Designing a minibinder against ApaG

The target is the Co2+/Mg2+ efflux protein ApaG from Bacteroidota. The site poses a mixed chemical problem: its strands and loops set aromatic and aliphatic side chains among charges of both signs and exposed backbone. A binder has to cover the greasy parts while leaving polar groups with partners or access to water. All structures and binding effects described here are computed, and none is measured.

Target sequence: MITAITEGIKISVESHYKSEYSRIDGSTYYFDYRISIENRNPFTVQLMRRDWFIYDSLDAPKYVSGEGVVGQQPILEPGEIYTYSSGCELSSEIGYMTGHYTFQVTASGKEFPVMIPRFELILPAKLN

Starting binder, 87 residues: RSAATEEDWERLEALADEMFAVIRNSLDSPAGKERLLELAREYKEEARRAGLPAKAYPSLEEEIERGKITVESARRYVLALFGANPH

Predicted starting complex, target first:
């Protein structure tokens, strides 16, 4: 588990290689990840956008941006936690993801970035 | 329900895992194809209850509903349902 706090927003990430989700011919490697987002501020925020950088050791880097996560723009009141799962396919056994979310203070409309800590996408055998 | 819970995600992940087990082990039989469709319906219902999208591309959805399933199309279908766009 990798954790970071930006502007009172705590991001925690867990990721796992899912061999059963990967192509049998070894052309793609699937990793799931679960992200927990905790609002430690005394004010309510909404997750507006996500921006990802994806490193794949055998492919060009990828940049992905979009509104919300998994089709949602969750609103988090003080102390609330939002959890979601998603995944990433690599053409290699070694890569990583990093990026940021853009949150909005609901009362003022002010937006601020929240860092997503870098997390590795590596087959367990490569970690030894 | 305003947001999916960790328990909702755990149930959806368990269903996805089971669908992949069917794809890997029994998809070439009528019973395996039937089981995959049953699990996919259950996944969609659980996602709906959790307020989550559970949609594949229209062409993949149509293939699965017709029972015209290959290992690769089934894999892509389940990944799409689970929200496994890379991000």
């Amino acid at each position: 588990m990798i954790t970071a706090i930006t502007e009172g927003i705590k991001i925690s990430v867990e990721s796992h290689y899912k061999s059963e989700y990967s192509r049998i011919d070894g052309s793609t490697y699937y990793f799931d990840y679960r992200i927990s987002i905790e609002n430690r501020n005394p004010f309510t925020v909404q997750l507006m956008r996500r921006d990802w950088f994806i490193y794949d050791s055998l492919d060009a880097p990828k940049y992905v941006s979009g509104e919300g996560v998994v089709g949602q723009q969750p609103i988090l009141e003080p102390g609330e936690i939002y959890t979601y799962s998603s995944g990433c396919e690599l053409s290699s056994e070694i890569g990583y993801m990093t990026g940021h979310y853009t949150f909005q203070v609901t009362a003022s409309g002010k937006e601020f970035p929240v860092m997503i800590p870098r997390f590795e996408l590596i087959l367990p055998a490569k970690l030894n | 329900r305003s947001a999916a819970t960790e328990e909702d995600w755990e149930r959806l992940e368990a269903l996805a895992d089971e669908m992949f087990a069917v794809i890997r082990n029994s998809l070439d039989s009528p019973a395996g194809k039937e089981r995959l469709l049953e699990l996919a319906r259950e996944y969609k219902e659980e996602a709906r209850r959790a307020g989550l999208p559970a949609k594949a591309y229209p062409s993949l959805e149509e293939e699965i509903e017709r029972g015209k399933i290959t290992v690769e199309s089934a894999r892509r279908y389940v990944l799409a349902l689970f929200g496994a766009n890379p991000h």

The binder presents its first and fourth helices, a middle loop and its C-terminal tail to the target. Each trial is compared with the working design, the best one up to that point.

1. What is the computed verdict on E10D+F20I+L81M: a help, a hindrance or neither? A help. The shorter D10 keeps the salt bridge to target R34, and I20, on the first helix, packs against target E20 and Y21 as the phenylalanine did. Position 81 makes no lasting target contact either way. Binder R24 now reaches target I24, and binder H87 hydrogen-bonds to the backbone of target G87. No single mutation can be credited, and all three enter the working design.

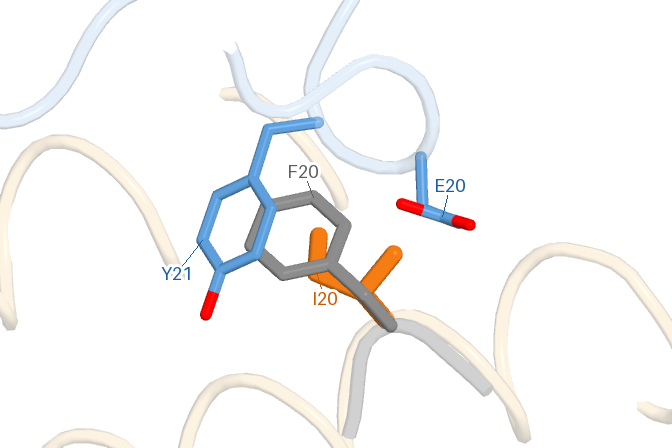
F20I beside target E20 and Y21, with the old side chain gray, the new one orange and target residues blue. In every panel, a dashed line is a polar contact in that particular model; the description keeps to bonds found in a majority of the models.

2. Is D10E+R76H+A84E predicted to bind more strongly? No, it appears far weaker, and no reliable pose emerges. Before the change, D10 pairs with target R34, R76 has no stable contact, and A84 in the tail rests on target Y30 and G87. The starting binder accommodates E10, so suspicion falls on the other two, perhaps on a charge placed where a methyl group sat. The variant is discarded.

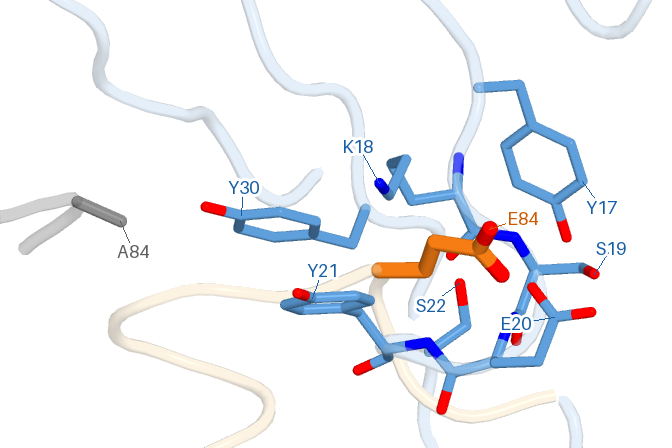
A84E, with the variant laid onto the earlier design's pose, shown with target residues including Y21 and Y30.

3. What is the expected affinity change for I20Y? A decrease. Tyrosine still packs on target E20 and Y21, and binder E6 picks up target T83, but binder R24, L79 and H87 lose their packing on target I24, Y21 and I54, respectively. The larger ring may shift how the binder sits. I20 stays.

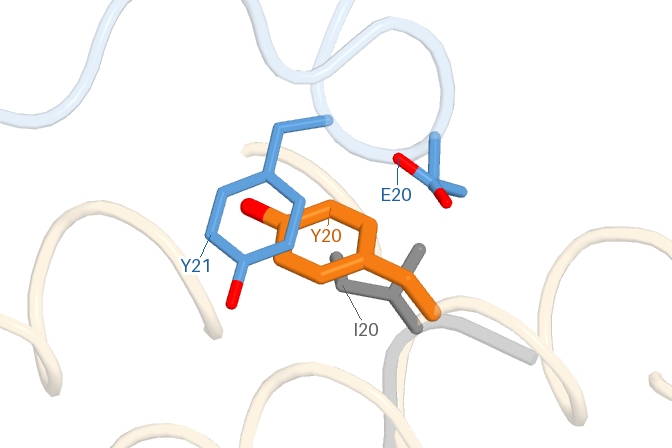
I20Y beside target E20 and Y21.

4. Does the binder do better in the prediction with R1K+I20Y+V71D? No, much worse. Position 1 has no persistent contact, Y20 keeps only target Y21, and D71 gives up valine's light touch on target I24. Binder A16 comes off target Y21, E72 stops packing on target R23, and R75 loses its salt bridge to target E89. The drop exceeds that of I20Y alone, plausibly because aspartate unsettles the fourth helix. None is kept.

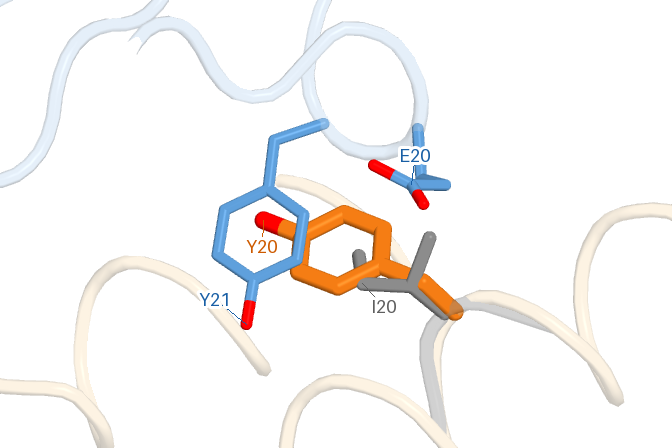
I20Y, as modelled in this triple variant, beside target E20 and Y21.

5. Is W9F a predicted help, a hindrance or neither? A hindrance. On the first helix, W9 packs on target Y84 and S85 and hydrogen-bonds to the backbone of target T83. Phenylalanine keeps the packing and adds target V70, but lacks the indole NH. The missing bond is the likely cost, one that new contacts elsewhere with target Q72 and T83 do not repay. W9 remains.

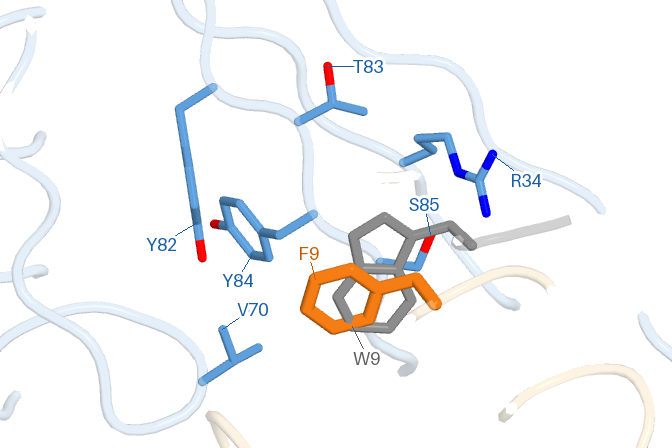
W9F among target V70, T83, Y84 and S85.

6. Is E6A+F82M predicted to bind more strongly? Yes, it appears to. E6 only grazes target R34, whereas A6 packs on target T83. On the fourth helix, F82 brushes target Y30 and S85, while flexible M82 settles against target Y21. Binder N85 gains hydrogen bonds to target Y33 and the G87 backbone, although binder L79 and H87 lose some contacts. Trading marginal contacts for closer packing may explain the gain. Both mutations are carried forward, their shares unknown.

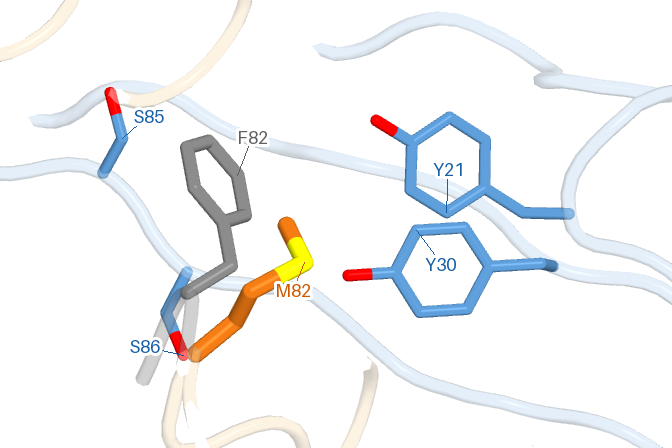
F82M near target Y21, Y30, S85 and S86.

7. What affinity change is expected for R76Q+N85L? None to speak of. Q76 drops the salt bridge that R76 makes to target E89 in this model. L85 loses asparagine's hydrogen bonds to target Y33, G87 and E89 and only skims the surface. Binder P86, however, gains a backbone hydrogen bond to target R50 and packs on target I54, so a rearranged tail may compensate. The working design is unchanged.

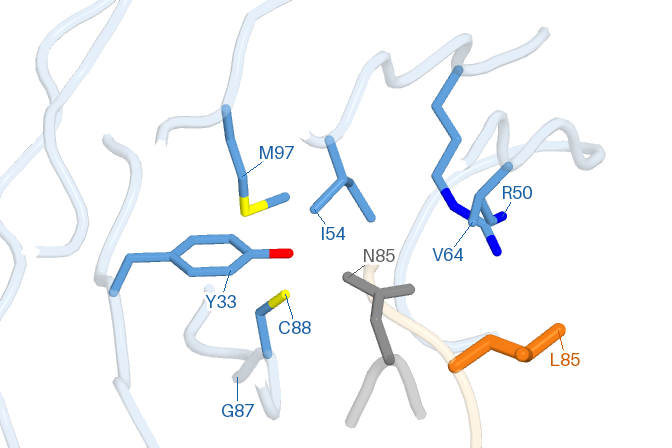
N85L among target residues including Y33, R50, I54 and G87.

8. Is modelled binding better with P86D? Yes, better. P86 lies loosely near target K62 and E89, while D86 hydrogen-bonds through its backbone to target R50. Binder N85 gains hydrogen bonds to the side chain and backbone of target E89, and binder L79 packs on that residue too; other tail contacts with target Y33, S86 and G87 go. The carboxylate has no evident partner, so the benefit may come from releasing proline's restraint on the tail. D86 joins the working design.

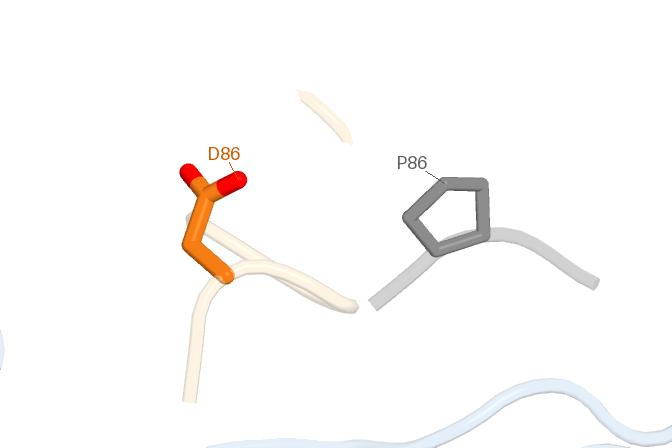
P86D, with the old binder laid onto the new pose and no target residue close enough to be drawn.

9. What is the computed verdict on D17P+R75K+L79F? A severe hindrance. D17 forms a salt bridge with target K18 and both packs on and hydrogen-bonds to target Y21; proline scarcely reaches Y21 and tends to distort helices. K75 loses arginine's hydrogen bond to the target Y21 backbone and its salt bridge to target E89. F79 keeps leucine's partners, target Y30 and E89, and adds Y21. The lost polar contacts are the likelier cause, and all three mutations are dropped.

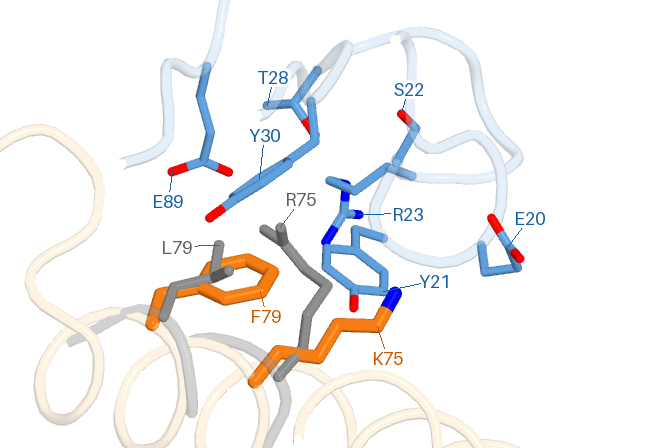
R75K and L79F near target Y21, R23, Y30 and E89.

10. Is A3P+E13V+A84S predicted to bind more strongly? No, it appears comparable. P3 packs on target Y82 as alanine does, and S84 adds a hydrogen bond to target Y30 while staying small. V13 gives up salt bridges to target K18 and R34 but also removes an acid from beside target D32. These effects may cancel. The working design stands.

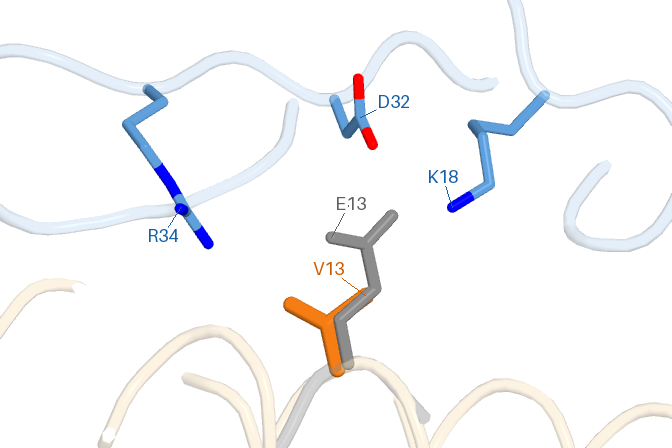
E13V near target K18, D32 and R34.

11. What is the expected affinity change for A84Q? A decrease. Glutamine still packs on target Y30, but binder L79 and N85 lose packing and hydrogen bonds to target E89. Binder H87 makes new backbone contacts, suggesting that the longer side chain displaces the tail. A84 is retained.

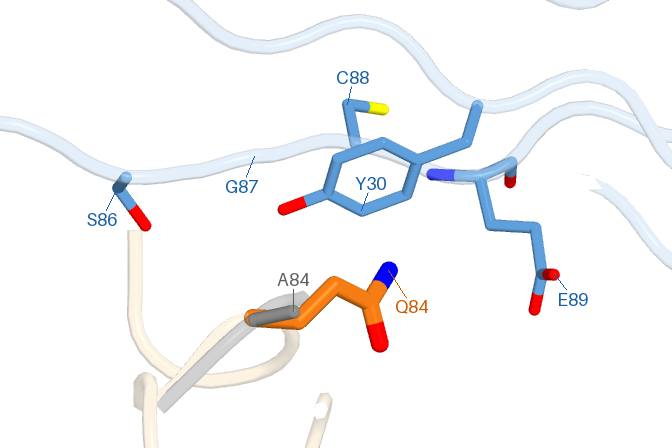
A84Q near target Y30, G87 and E89.

12. Does the prediction improve with L52F+E72D+R75D? No, it is far worse, and the complex cannot be placed with confidence. In the working design, L52 in the middle loop lies against target Q72, E72 pairs with target R23, and R75 pairs with target E89. Reversing the charge at 75 could turn that attraction into repulsion, and D72 may be too short, but without a pose these remain guesses. Nothing is carried forward.

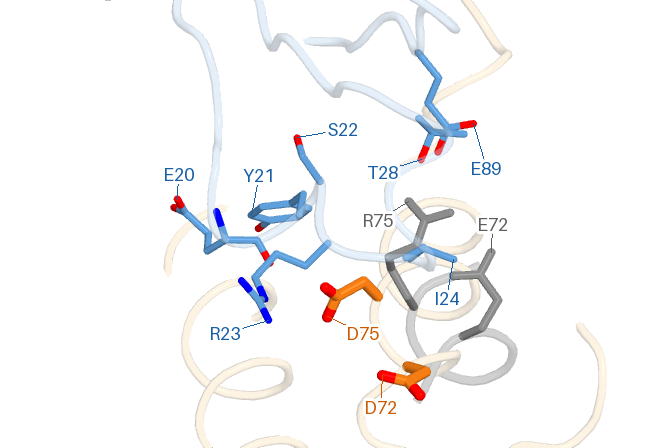
R75D and E72D with target residues including Y21, R23 and E89.

13. Is A4I+A6N a predicted help, a hindrance or neither? Neither, really. I4 packs on target Y82, which A4 hardly reaches, but binder A3 loses that same contact. N6 keeps alanine's packing on target T83 and adds a hydrogen bond to target R34, while binder H87 loses one to target R50. Contacts seem to be exchanged with little net profit, and both alanines stay.

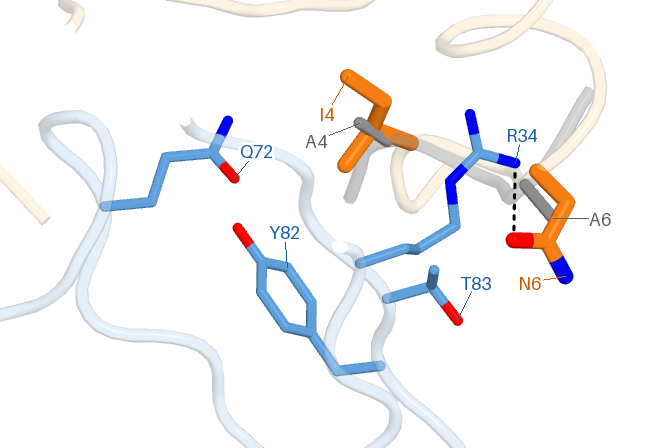
A6N and A4I near target R34, Q72, Y82 and T83.

14. Is A4P+M82N+A84L predicted to bind more strongly? No, it appears weaker. P4 is as peripheral as A4. The shorter, polar N82 loses methionine's packing on target Y21, and L84 leaves target Y30 for C88. As with A84Q, binder L79 and N85 lose contacts with target E89, so bulk at 84 may again contribute, though the change at 82 could matter too. The variant is set aside.

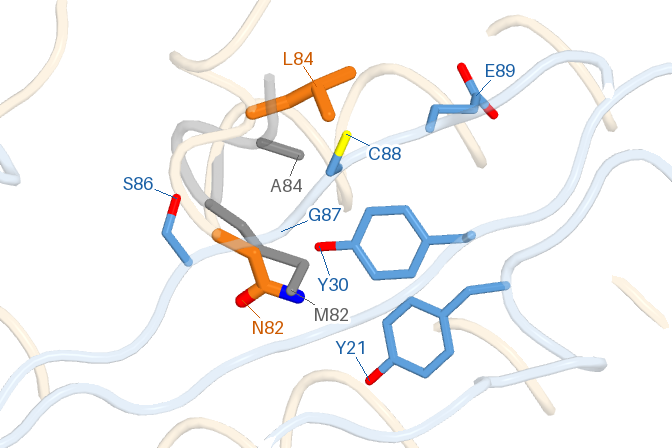
A84L and M82N near target Y21, Y30, C88 and E89.

15. What affinity change is expected for R1M+H87Q? A decrease. M1 merely brushes target E80, where R1 has no lasting partner. The terminal H87 nestles among target Y33, W52, I54, V64, C88 and M97 and hydrogen-bonds to Y33. Q87 retains a backbone bond to target R50 and adds a bond to target G87, but packs only on I54. Losing the ring from this largely hydrophobic pocket is the probable cause. R1 and H87 stay.

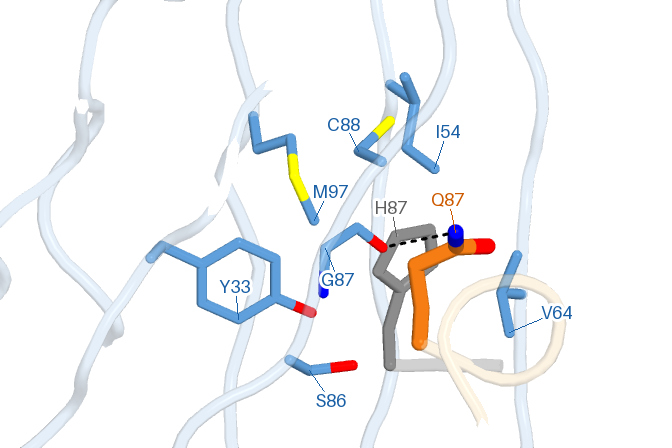
H87Q among target residues including Y33, I54, V64 and M97.

16. Is modelled binding better with E13D? No, about the same. Aspartate keeps the salt bridge to target R34 and loses the one to target K18. It also hydrogen-bonds to target S85 and no longer crowds the like charge of target D32, which seems an even trade. E13 remains.

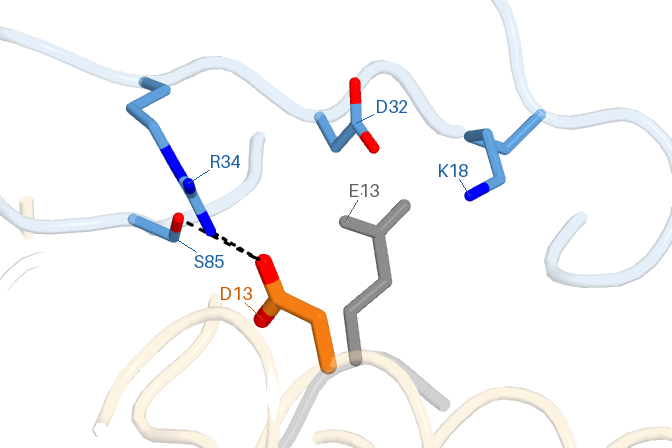
E13D near target K18, D32, R34 and S85.

17. What is the computed verdict on A84E? A hindrance. Alanine's packing on target Y30 disappears, and the new carboxylate lies close to target E89. Binder L79 loses its packing on that residue, and N85 loses hydrogen bonds to the target G87 and E89 backbone. Repulsion may contribute, but neutral glutamine also hurts, so size is the likelier common cause. A84 is kept.

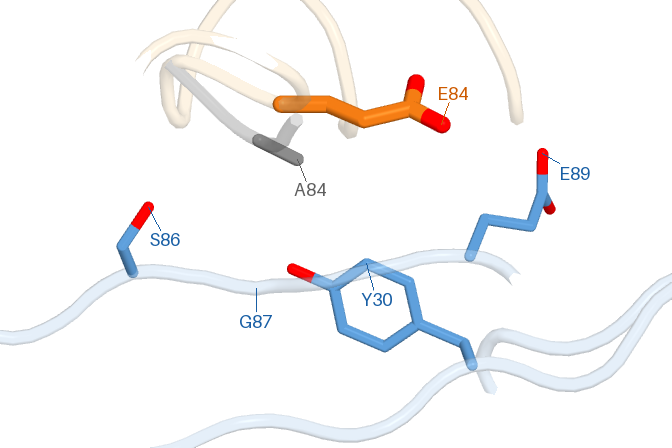
A84E near target Y30, G87 and E89.

18. Is I20V predicted to bind more strongly? No, it appears comparable. Valine packs on target E20 and Y21 just as isoleucine does, although binder R24 loses a hydrogen bond to the E20 backbone. Either compact, branched side chain seems sufficient. The working design keeps I20.

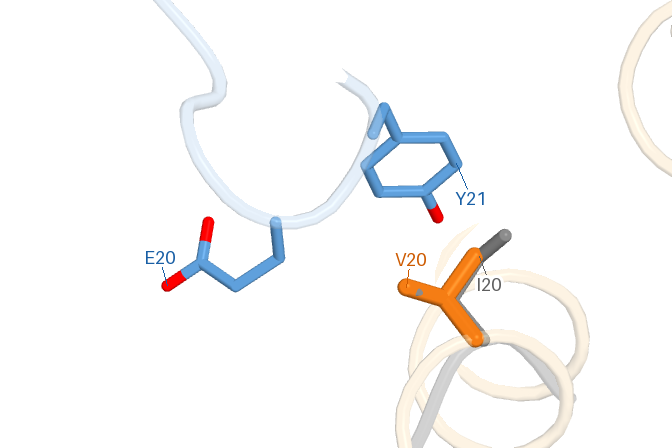
I20V beside target E20 and Y21.

The best design overall is the one from trial 8, carrying E6A+E10D+F20I+L81M+F82M+P86D. It has a confidently modelled interface and is predicted to bind far better than the starting binder.

Final binder: RSAATAEDWDRLEALADEMIAVIRNSLDSPAGKERLLELAREYKEEARRAGLPAKAYPSLEEEIERGKITVESARRYVLAMMGANDH

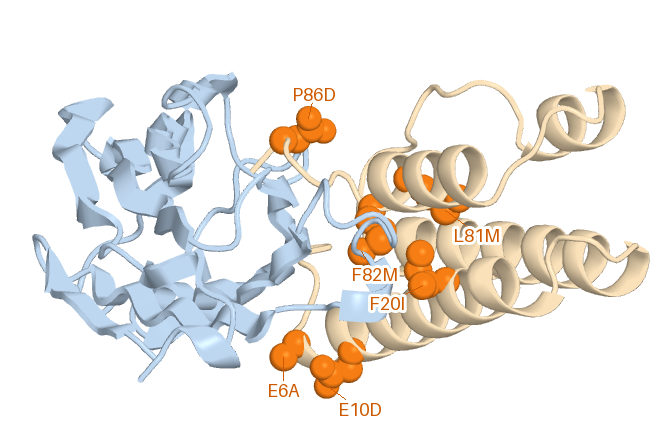
The whole final complex, with the target pale blue, the binder pale orange and side chains that differ from the start as orange spheres.

What, then, does this target want? Along the binder's first helix, the predictions favor tryptophan at 9, which both packs and donates a hydrogen bond to the target T83 backbone. They favor isoleucine or valine over tyrosine at 20, against target E20 and Y21. Acids at 10 and 17 complement target R34 and K18, while positions 3, 4, 6 and 13 appear more forgiving.

On the fourth helix, the favored pattern is E72 facing target R23, R75 bridging to target E89, and hydrophobic L79 and M82 against target Y30 and Y21. The evidence for these positions, as for 10 and 17, comes from combined mutations and is less certain.

In the tail, the predictions favor a small residue at 84, aspartate over proline at 86, and a histidine ring at 87 in the pocket around target Y33, W52 and I54. They argue against long side chains at 84 and, more tentatively, against proline at 17, aspartate at 71, or replacing R75.